Interviewer: This site on a TIGR02391 family protein from Gammaproteobacteria mixes greasy side chains with charged and polar ones, across helices and loops. How does a 66-residue minibinder cover the hydrophobic parts without leaving polar groups cut off from water and unpartnered?

The target sequence is: MEEFKKLVEITELDKKHQLLSRVTGYVPDLNKTHEALSEVTLNDEVPEHIRGQFNVVKNMGLYCYFFYALAPEVQLKTYTIIESALRLKAENAGIYGQKNRPLMLKKLLTHAVDKGWVTDGGFRHIDNPNSANEWCRSMINVISSLRNSQAHGSSLLVPDFYHHICVCADFLNQLYPKQVRI

The starting binder is: MTWQELLKELEELYNDKRARGKATEDDVVVFEEGLKYTPNYLIFGMEDAAKEFLSLAIRWLKENPN

This is the structural model for those sequences.
Amino acid sequence: MEEFKKLVEITELDKKHQLLSRVTGYVPDLNKTHEALSEVTLNDEVPEHIRGQFNVVKNMGLYCYFFYALAPEVQLKTYTIIESALRLKAENAGIYGQKNRPLMLKKLLTHAVDKGWVTDGGFRHIDNPNSANEWCRSMINVISSLRNSQAHGSSLLVPDFYHHICVCADFLNQLYPKQVRI
Amino acid sequence: MTWQELLKELEELYNDKRARGKATEDDVVVFEEGLKYTPNYLIFGMEDAAKEFLSLAIRWLKENPN
């Protein structure tokens, strides 16, 4: 069970990081984390509100050093950001649900993949992207289900905040690609 | 080794230690990280990370058998 931290503990490496560093041999490094996160950037075309939320999640990633249990919350925040960006793009394209209600996340993701707004080739973690966009399609149900799972109890989320921040950036940069001059 | 084989070995080592009444609080955390997050890592295409952690968790339990 997670305990409320004592004041003297809030500026120290989280105790779970200390245990897991003895298991893995990896010690978290705040300077290297900041450097790595600084390299994860958004296209200028990404709307300012979405960019602001992305900066919030990058800051949350930094603070995982002090609070290990924050890392799954970073992943959940990235899905919130992706949903907001998808909803904005769908609205600008005139895409709505029944009775002009916003589409559910699963339908937003389906539209994004069907319209080619996102493809496997746009994600840095995918080594062998294919034209069927198999990873993107598999993620439609996975992301939607994880949102529901989080609402119903114990987290199925993972503590790798950096991976999910990169996935978020890759999503956003595909939704708002750089302008190309001809 | 496959991630299935690594996970099975981790479970066997932990269950043996628990059955002997020797599992520490740290052992519980290490086992839960390996068991809980492996399926999620695989879902997100992070098989190499899952296998690395399982291998290190197995080593931890072997080095702390009491």

Designer: We can approach that by comparing each mutant with the current lead, the best design up to that point. All structures here are predicted, and every verdict on binding is computed from them rather than measured.

Interviewer: The binder's Met1 sits in a loop and makes no steady contact with the target. How does Met1Pro affect recognition?

Designer: Predicted recognition looks essentially the same. Proline makes no lasting contact either, so this end of the chain probably matters little. The starting design remains the current lead.

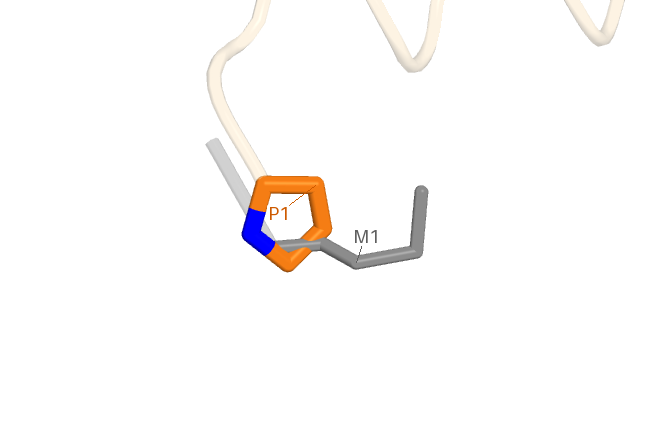
Close-up of Met1Pro, with the old side chain gray and the new one orange; target residues, blue in other close-ups, are too distant to be drawn. Dashes in these pictures mark polar contacts in a single prediction; a bond that most other predictions lack is treated as absent in the text.

Interviewer: Glu33, in the binder's second helix, forms a salt bridge with the target's Lys16, touches Leu20 and Tyr68, and hydrogen-bonds to that tyrosine. How does Glu33Asp change binding?

Designer: It sharply erodes predicted binding, and no reliable pose emerges. Aspartate keeps the charge but is one carbon shorter, which may strand the carboxylate away from its partners.

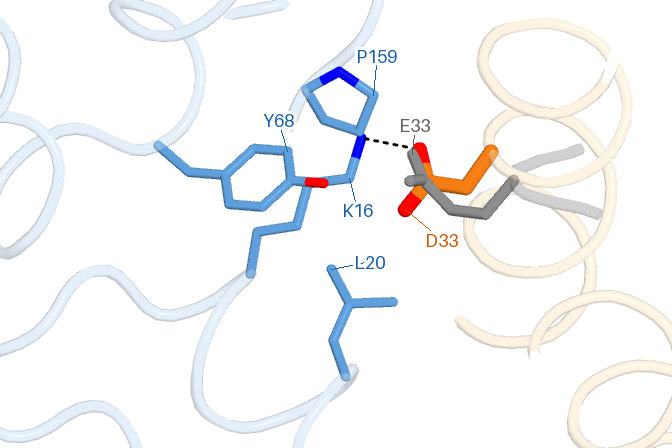
Glu33Asp is shown with target residues Lys16, Leu20, Tyr68 and Pro159.

Interviewer: On the same helix, Asn40 hydrogen-bonds to the backbone of the target's Leu156 and rests against Leu156 and Val158. How does Asn40Arg compare with the current lead in affinity?

Designer: It is predicted to fall short. Its placement is uncertain, but a long, charged side chain may fit poorly where a compact amide meets the target's loop.

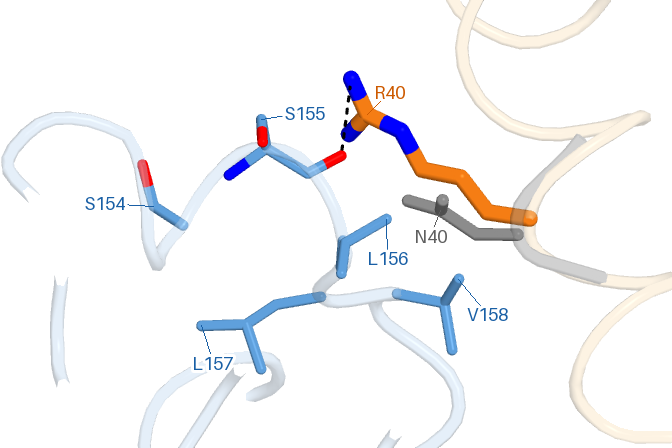
Asn40Arg is shown beside the target stretch from Ser154 to Val158.

Interviewer: What happens to recognition when Asn40Tyr puts a ring in place of that backbone-bonding amide?

Designer: Modelled recognition suffers badly, with no dependable arrangement of the complex. Arginine and tyrosine are both larger than asparagine, so I suspect limited room, perhaps along with loss of the hydrogen bond. Asn40 stays.

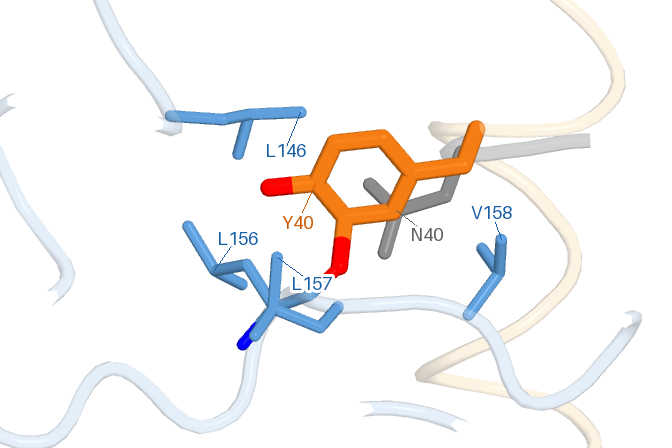
Asn40Tyr appears with target residues Leu146, Leu156, Leu157 and Val158.

Interviewer: Back at Glu33, with its links to the target's Lys16, Leu20 and Tyr68, what does Glu33Asn do to binding?

Designer: It leaves predicted binding about as is, and the current lead keeps glutamate. Asparagine retains only the hydrogen bond to Tyr68, and the binder's Asn40 loses its bond to the target backbone. The salt bridge therefore looks dispensable. Since asparagine and aspartate are similar in length, aspartate's trouble may be a badly placed charge.

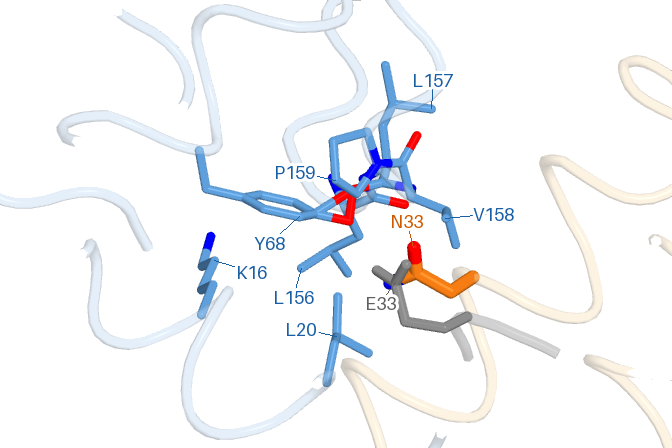
Glu33Asn is shown with target residues including Lys16, Leu20, Tyr68 and Leu156.

Interviewer: Phe53, in the binder's third helix, lies against the target's Leu20 and Thr24. How does the affinity of Phe53Asn compare?

Designer: It falls far short of the current lead in the prediction and cannot be placed with confidence. A small polar amide probably cannot cover the surface that the ring covers.

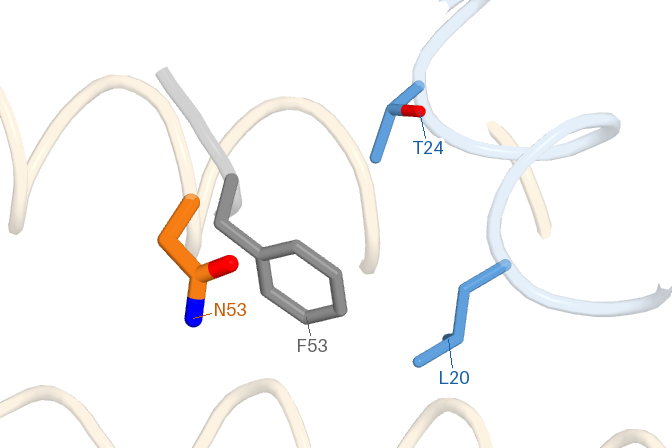
Phe53Asn appears beside target residues Leu20 and Thr24.

Interviewer: Further along that helix, Trp60 touches the target's Leu19, Arg22 and Val23. What is the effect of Trp60Gln on recognition?

Designer: Recognition is expected to suffer greatly, and the pose is unresolved. The broad indole can lie across aliphatic side chains and the stem of an arginine, a role glutamine is probably too narrow and polar to fill.

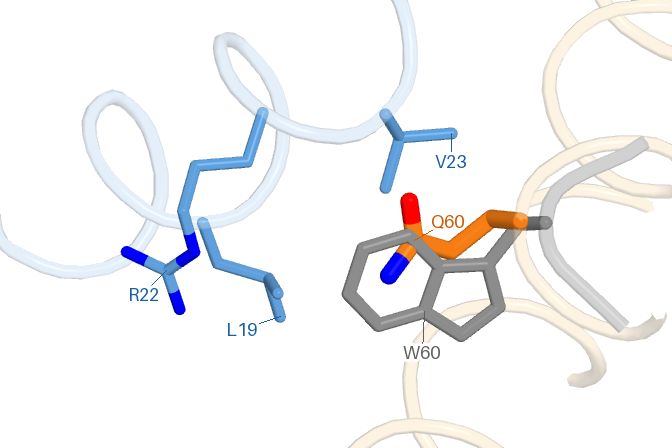
Trp60Gln is laid onto the earlier design's pose, with target residues Leu19, Arg22 and Val23.

Interviewer: Phe53Ile keeps a hydrophobic residue where the ring meets the target's Leu20 and Thr24. How does it change binding?

Designer: It severely erodes computed binding, again without a trustworthy pose. Taken with asparagine, this suggests that the position needs phenylalanine's reach or flat shape, and that greasiness alone is insufficient.

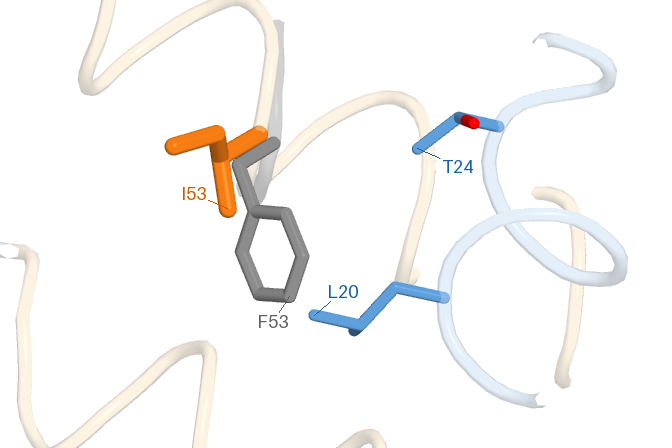
Phe53Ile is shown with target residues Leu20 and Thr24.

Interviewer: Leu56, also in the third helix, contacts the target's Thr24. Where does Leu56Asp stand in affinity?

Designer: It is predicted to outperform the starting design and becomes the current lead. Aspartate touches both Val23 and Thr24 on the target, while the binder's Asn40 loses its hydrogen bond to the target's Leu156. No new salt bridge appears, and the contacts do not clearly explain the gain.

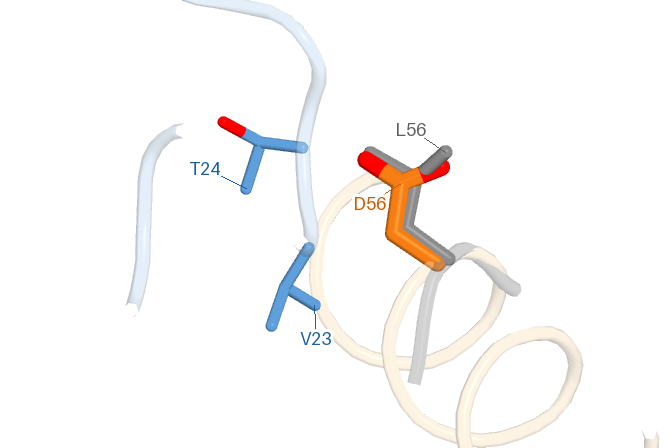
Leu56Asp appears beside target residues Val23 and Thr24.

Interviewer: In this lead, Ile43 of the second helix touches the target's Val142 and makes a backbone hydrogen bond to Trp135. How does adding Ile43Phe affect recognition?

Designer: Predicted recognition improves greatly. Phenylalanine keeps the hydrogen bond and nestles against the target's Trp135, Met139 and Val142. The larger ring probably fills a hydrophobic patch that isoleucine only partly covers. The current lead is now Leu56Asp/Ile43Phe.

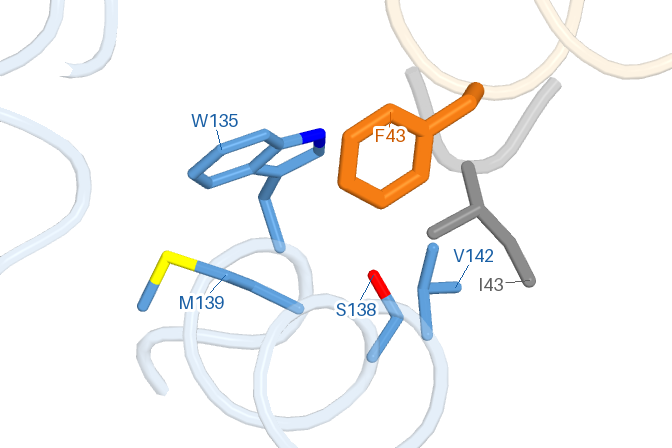
Ile43Phe is shown with target residues Trp135, Ser138, Met139 and Val142.

Interviewer: Its neighbour Phe44 now sits among the target's His125, His163, His164 and Val167. What does Phe44His do to binding?

Designer: It strongly erodes modelled binding, and the binder shifts. Histidine hydrogen-bonds to the target's Gln75 and Leu156 backbone and touches Val158. The binder's Glu33, Tyr37 and Asn40 gain contacts, but Phe43 loses its hold on the target's Trp135. The more polar ring seems to favor another arrangement, whose new bonds do not repay the lost packing.

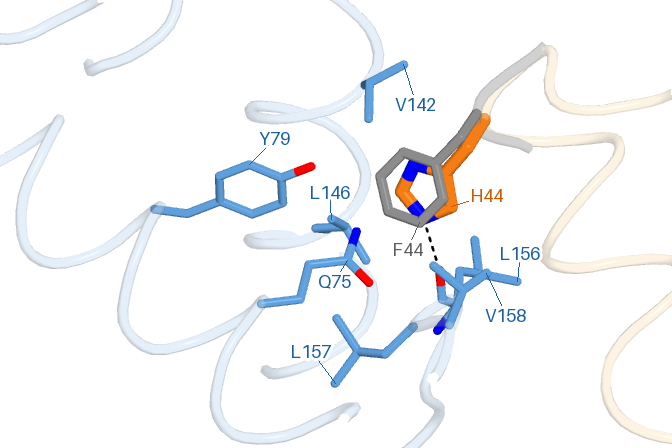
Phe44His is shown with the old binder laid onto the new pose, near target residues including Gln75, Leu156 and Val158.

Interviewer: Tyr41, on the same helix, has no steady target contact in the current lead. How does Tyr41Glu compare in affinity?

Designer: Its predicted affinity falls short. The glutamate lies near the target's Asp160, and the binder's Tyr37 loses contact with the target's Pro159. Repulsion between like charges is the likely cause, so even a position without contacts can matter.

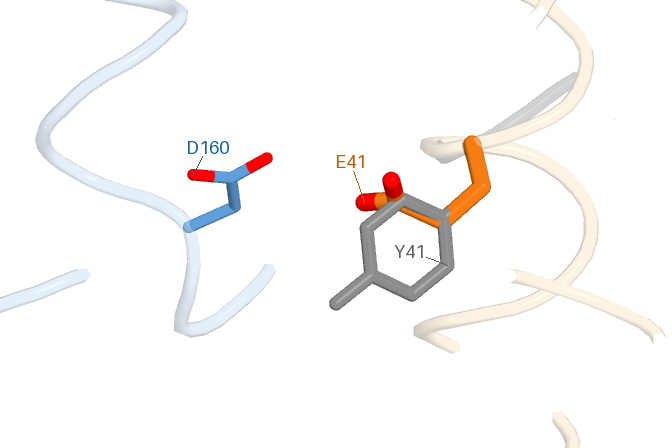
Tyr41Glu appears beside target residue Asp160.

Interviewer: Phe44Lys puts a charge where the ring meets the target's histidines and Val167. How does recognition respond?

Designer: It suffers heavily in the prediction, which settles on no convincing pose. Burying a charge is costly, and together with the histidine result this points to a need for a nonpolar side chain. Phe44 stays.

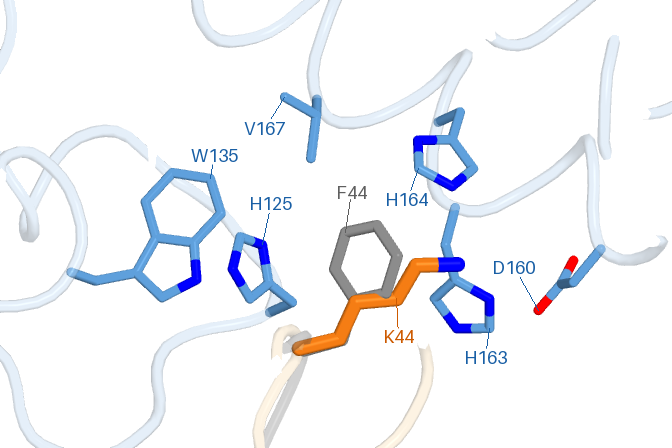
Phe44Lys is laid onto the earlier design's pose, with target residues including His125, His163, His164 and Val167.

Interviewer: Tyr37, in the binder's second helix, leans on the target's Pro159. How does Tyr37Val change binding?

Designer: It leaves computed binding roughly unchanged, so the current lead stands. Valine only grazes the target's Ser155 and Asp160, and the binder's Asp26 loses its salt bridge to the target's Arg22. The tyrosine ring apparently contributes little.

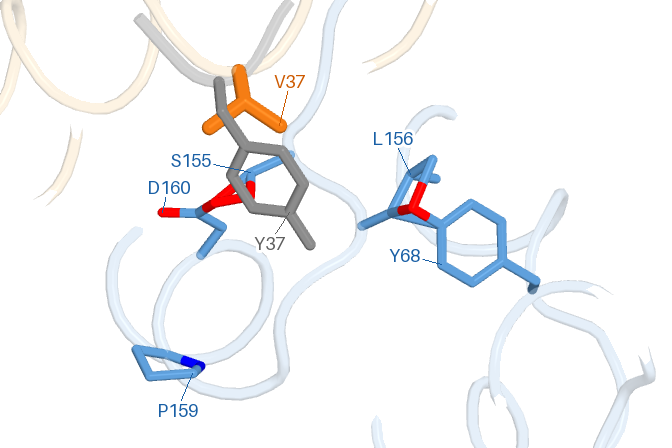
Tyr37Val is shown with target residues including Ser155, Pro159 and Asp160.

Interviewer: And how does Tyr37Ile, at that same contact with Pro159, compare in affinity?

Designer: It is predicted to match the current lead closely and is not carried forward. Isoleucine keeps the proline contact that valine lacks, yet they fare alike, so that contact probably counts for little.

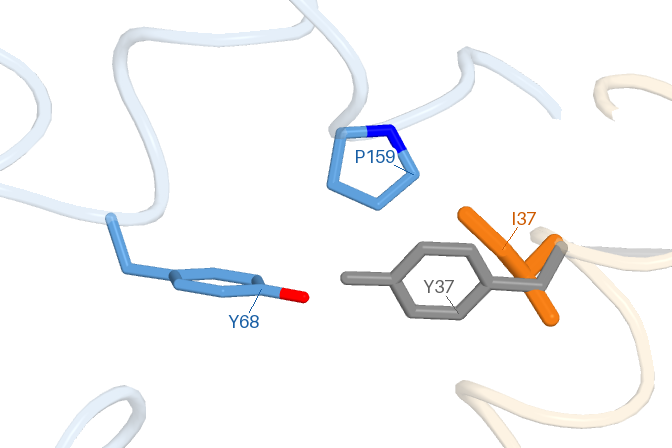
Tyr37Ile appears with target residues Tyr68 and Pro159.

Interviewer: Asp26, early in the second helix, touches the target's Leu19 and forms the salt bridge with Arg22. What does Asp26Leu do to recognition?

Designer: Predicted recognition suffers severely. Leucine contacts the target's Leu19, Arg22 and Val23, and the binder's Val29 and Val30 gain contacts. However, Val29 and Trp60 both leave the target's Leu19, and Phe44 leaves its His163. Because Tyr37Val loses the same salt bridge harmlessly, disturbed packing may be the better explanation.

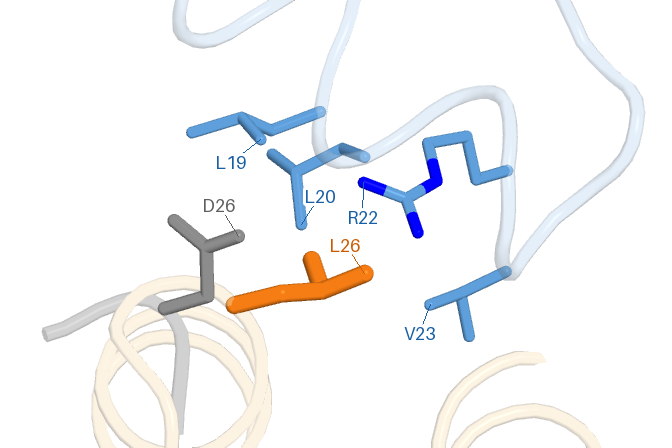
Asp26Leu is shown with target residues Leu19, Leu20, Arg22 and Val23.

Interviewer: Tyr37Arg replaces the ring beside the target's Pro159 with a long, positive side chain. How does that change binding?

Designer: It boosts predicted binding, and this mutant becomes the current lead. Arginine hydrogen-bonds to the target's Tyr68. The binder's Val30 gains contact with the target's Val23, while Asp26 loses its salt bridge. Arginine's reach and polar tip plausibly supply a bond that tyrosine, valine and isoleucine do not make here.

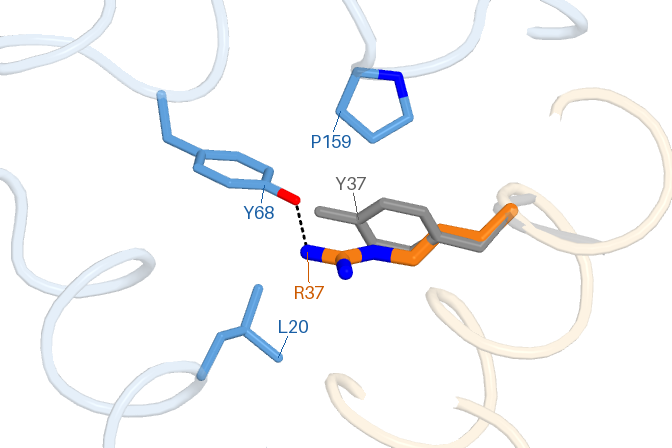
Tyr37Arg appears with target residues Leu20, Tyr68 and Pro159.

Interviewer: Which design ranks best overall?

Designer: Ile43Phe/Leu56Asp/Tyr37Arg does. It is predicted to bind far better than the start, with a confidently modelled interface.

Its sequence is: MTWQELLKELEELYNDKRARGKATEDDVVVFEEGLKRTPNYLFFGMEDAAKEFLSDAIRWLKENPN

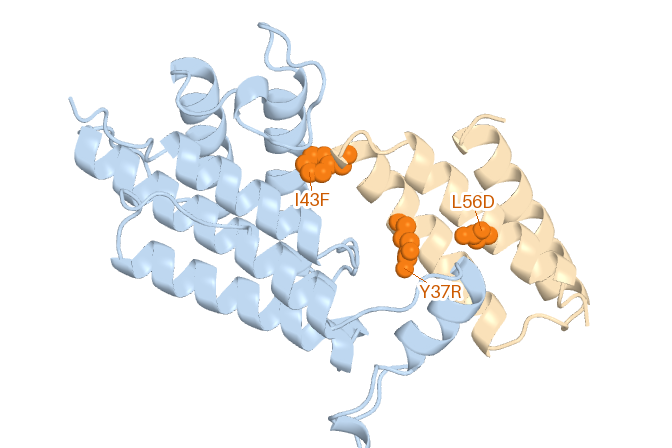
The whole final complex is shown with the target pale blue, the binder pale orange and the side chains that differ from the start as orange spheres.

Interviewer: So what does this target want from a binder?

Designer: The predictions favor large aromatic side chains on two patches. On one, the binder's Phe43 meets the target's Trp135, Met139 and Val142, while Phe44 meets its histidines and Val167. On the other, Phe53 and Trp60 cover the target helix from Leu19 to Thr24.

Between them, polar residues are favored. The binder's Glu33 and Arg37 hydrogen-bond to the target's Tyr68, and compact Asn40 bonds to its Asp160 and His164 in the final model. Aspartate is preferred over leucine at binder positions 26 and 56, for less certain reasons.

The predictions argue against smaller or more polar residues at binder positions 44, 53 and 60, bulk at 40, aspartate at 33, and a negative charge at 41, close to the target's Asp160.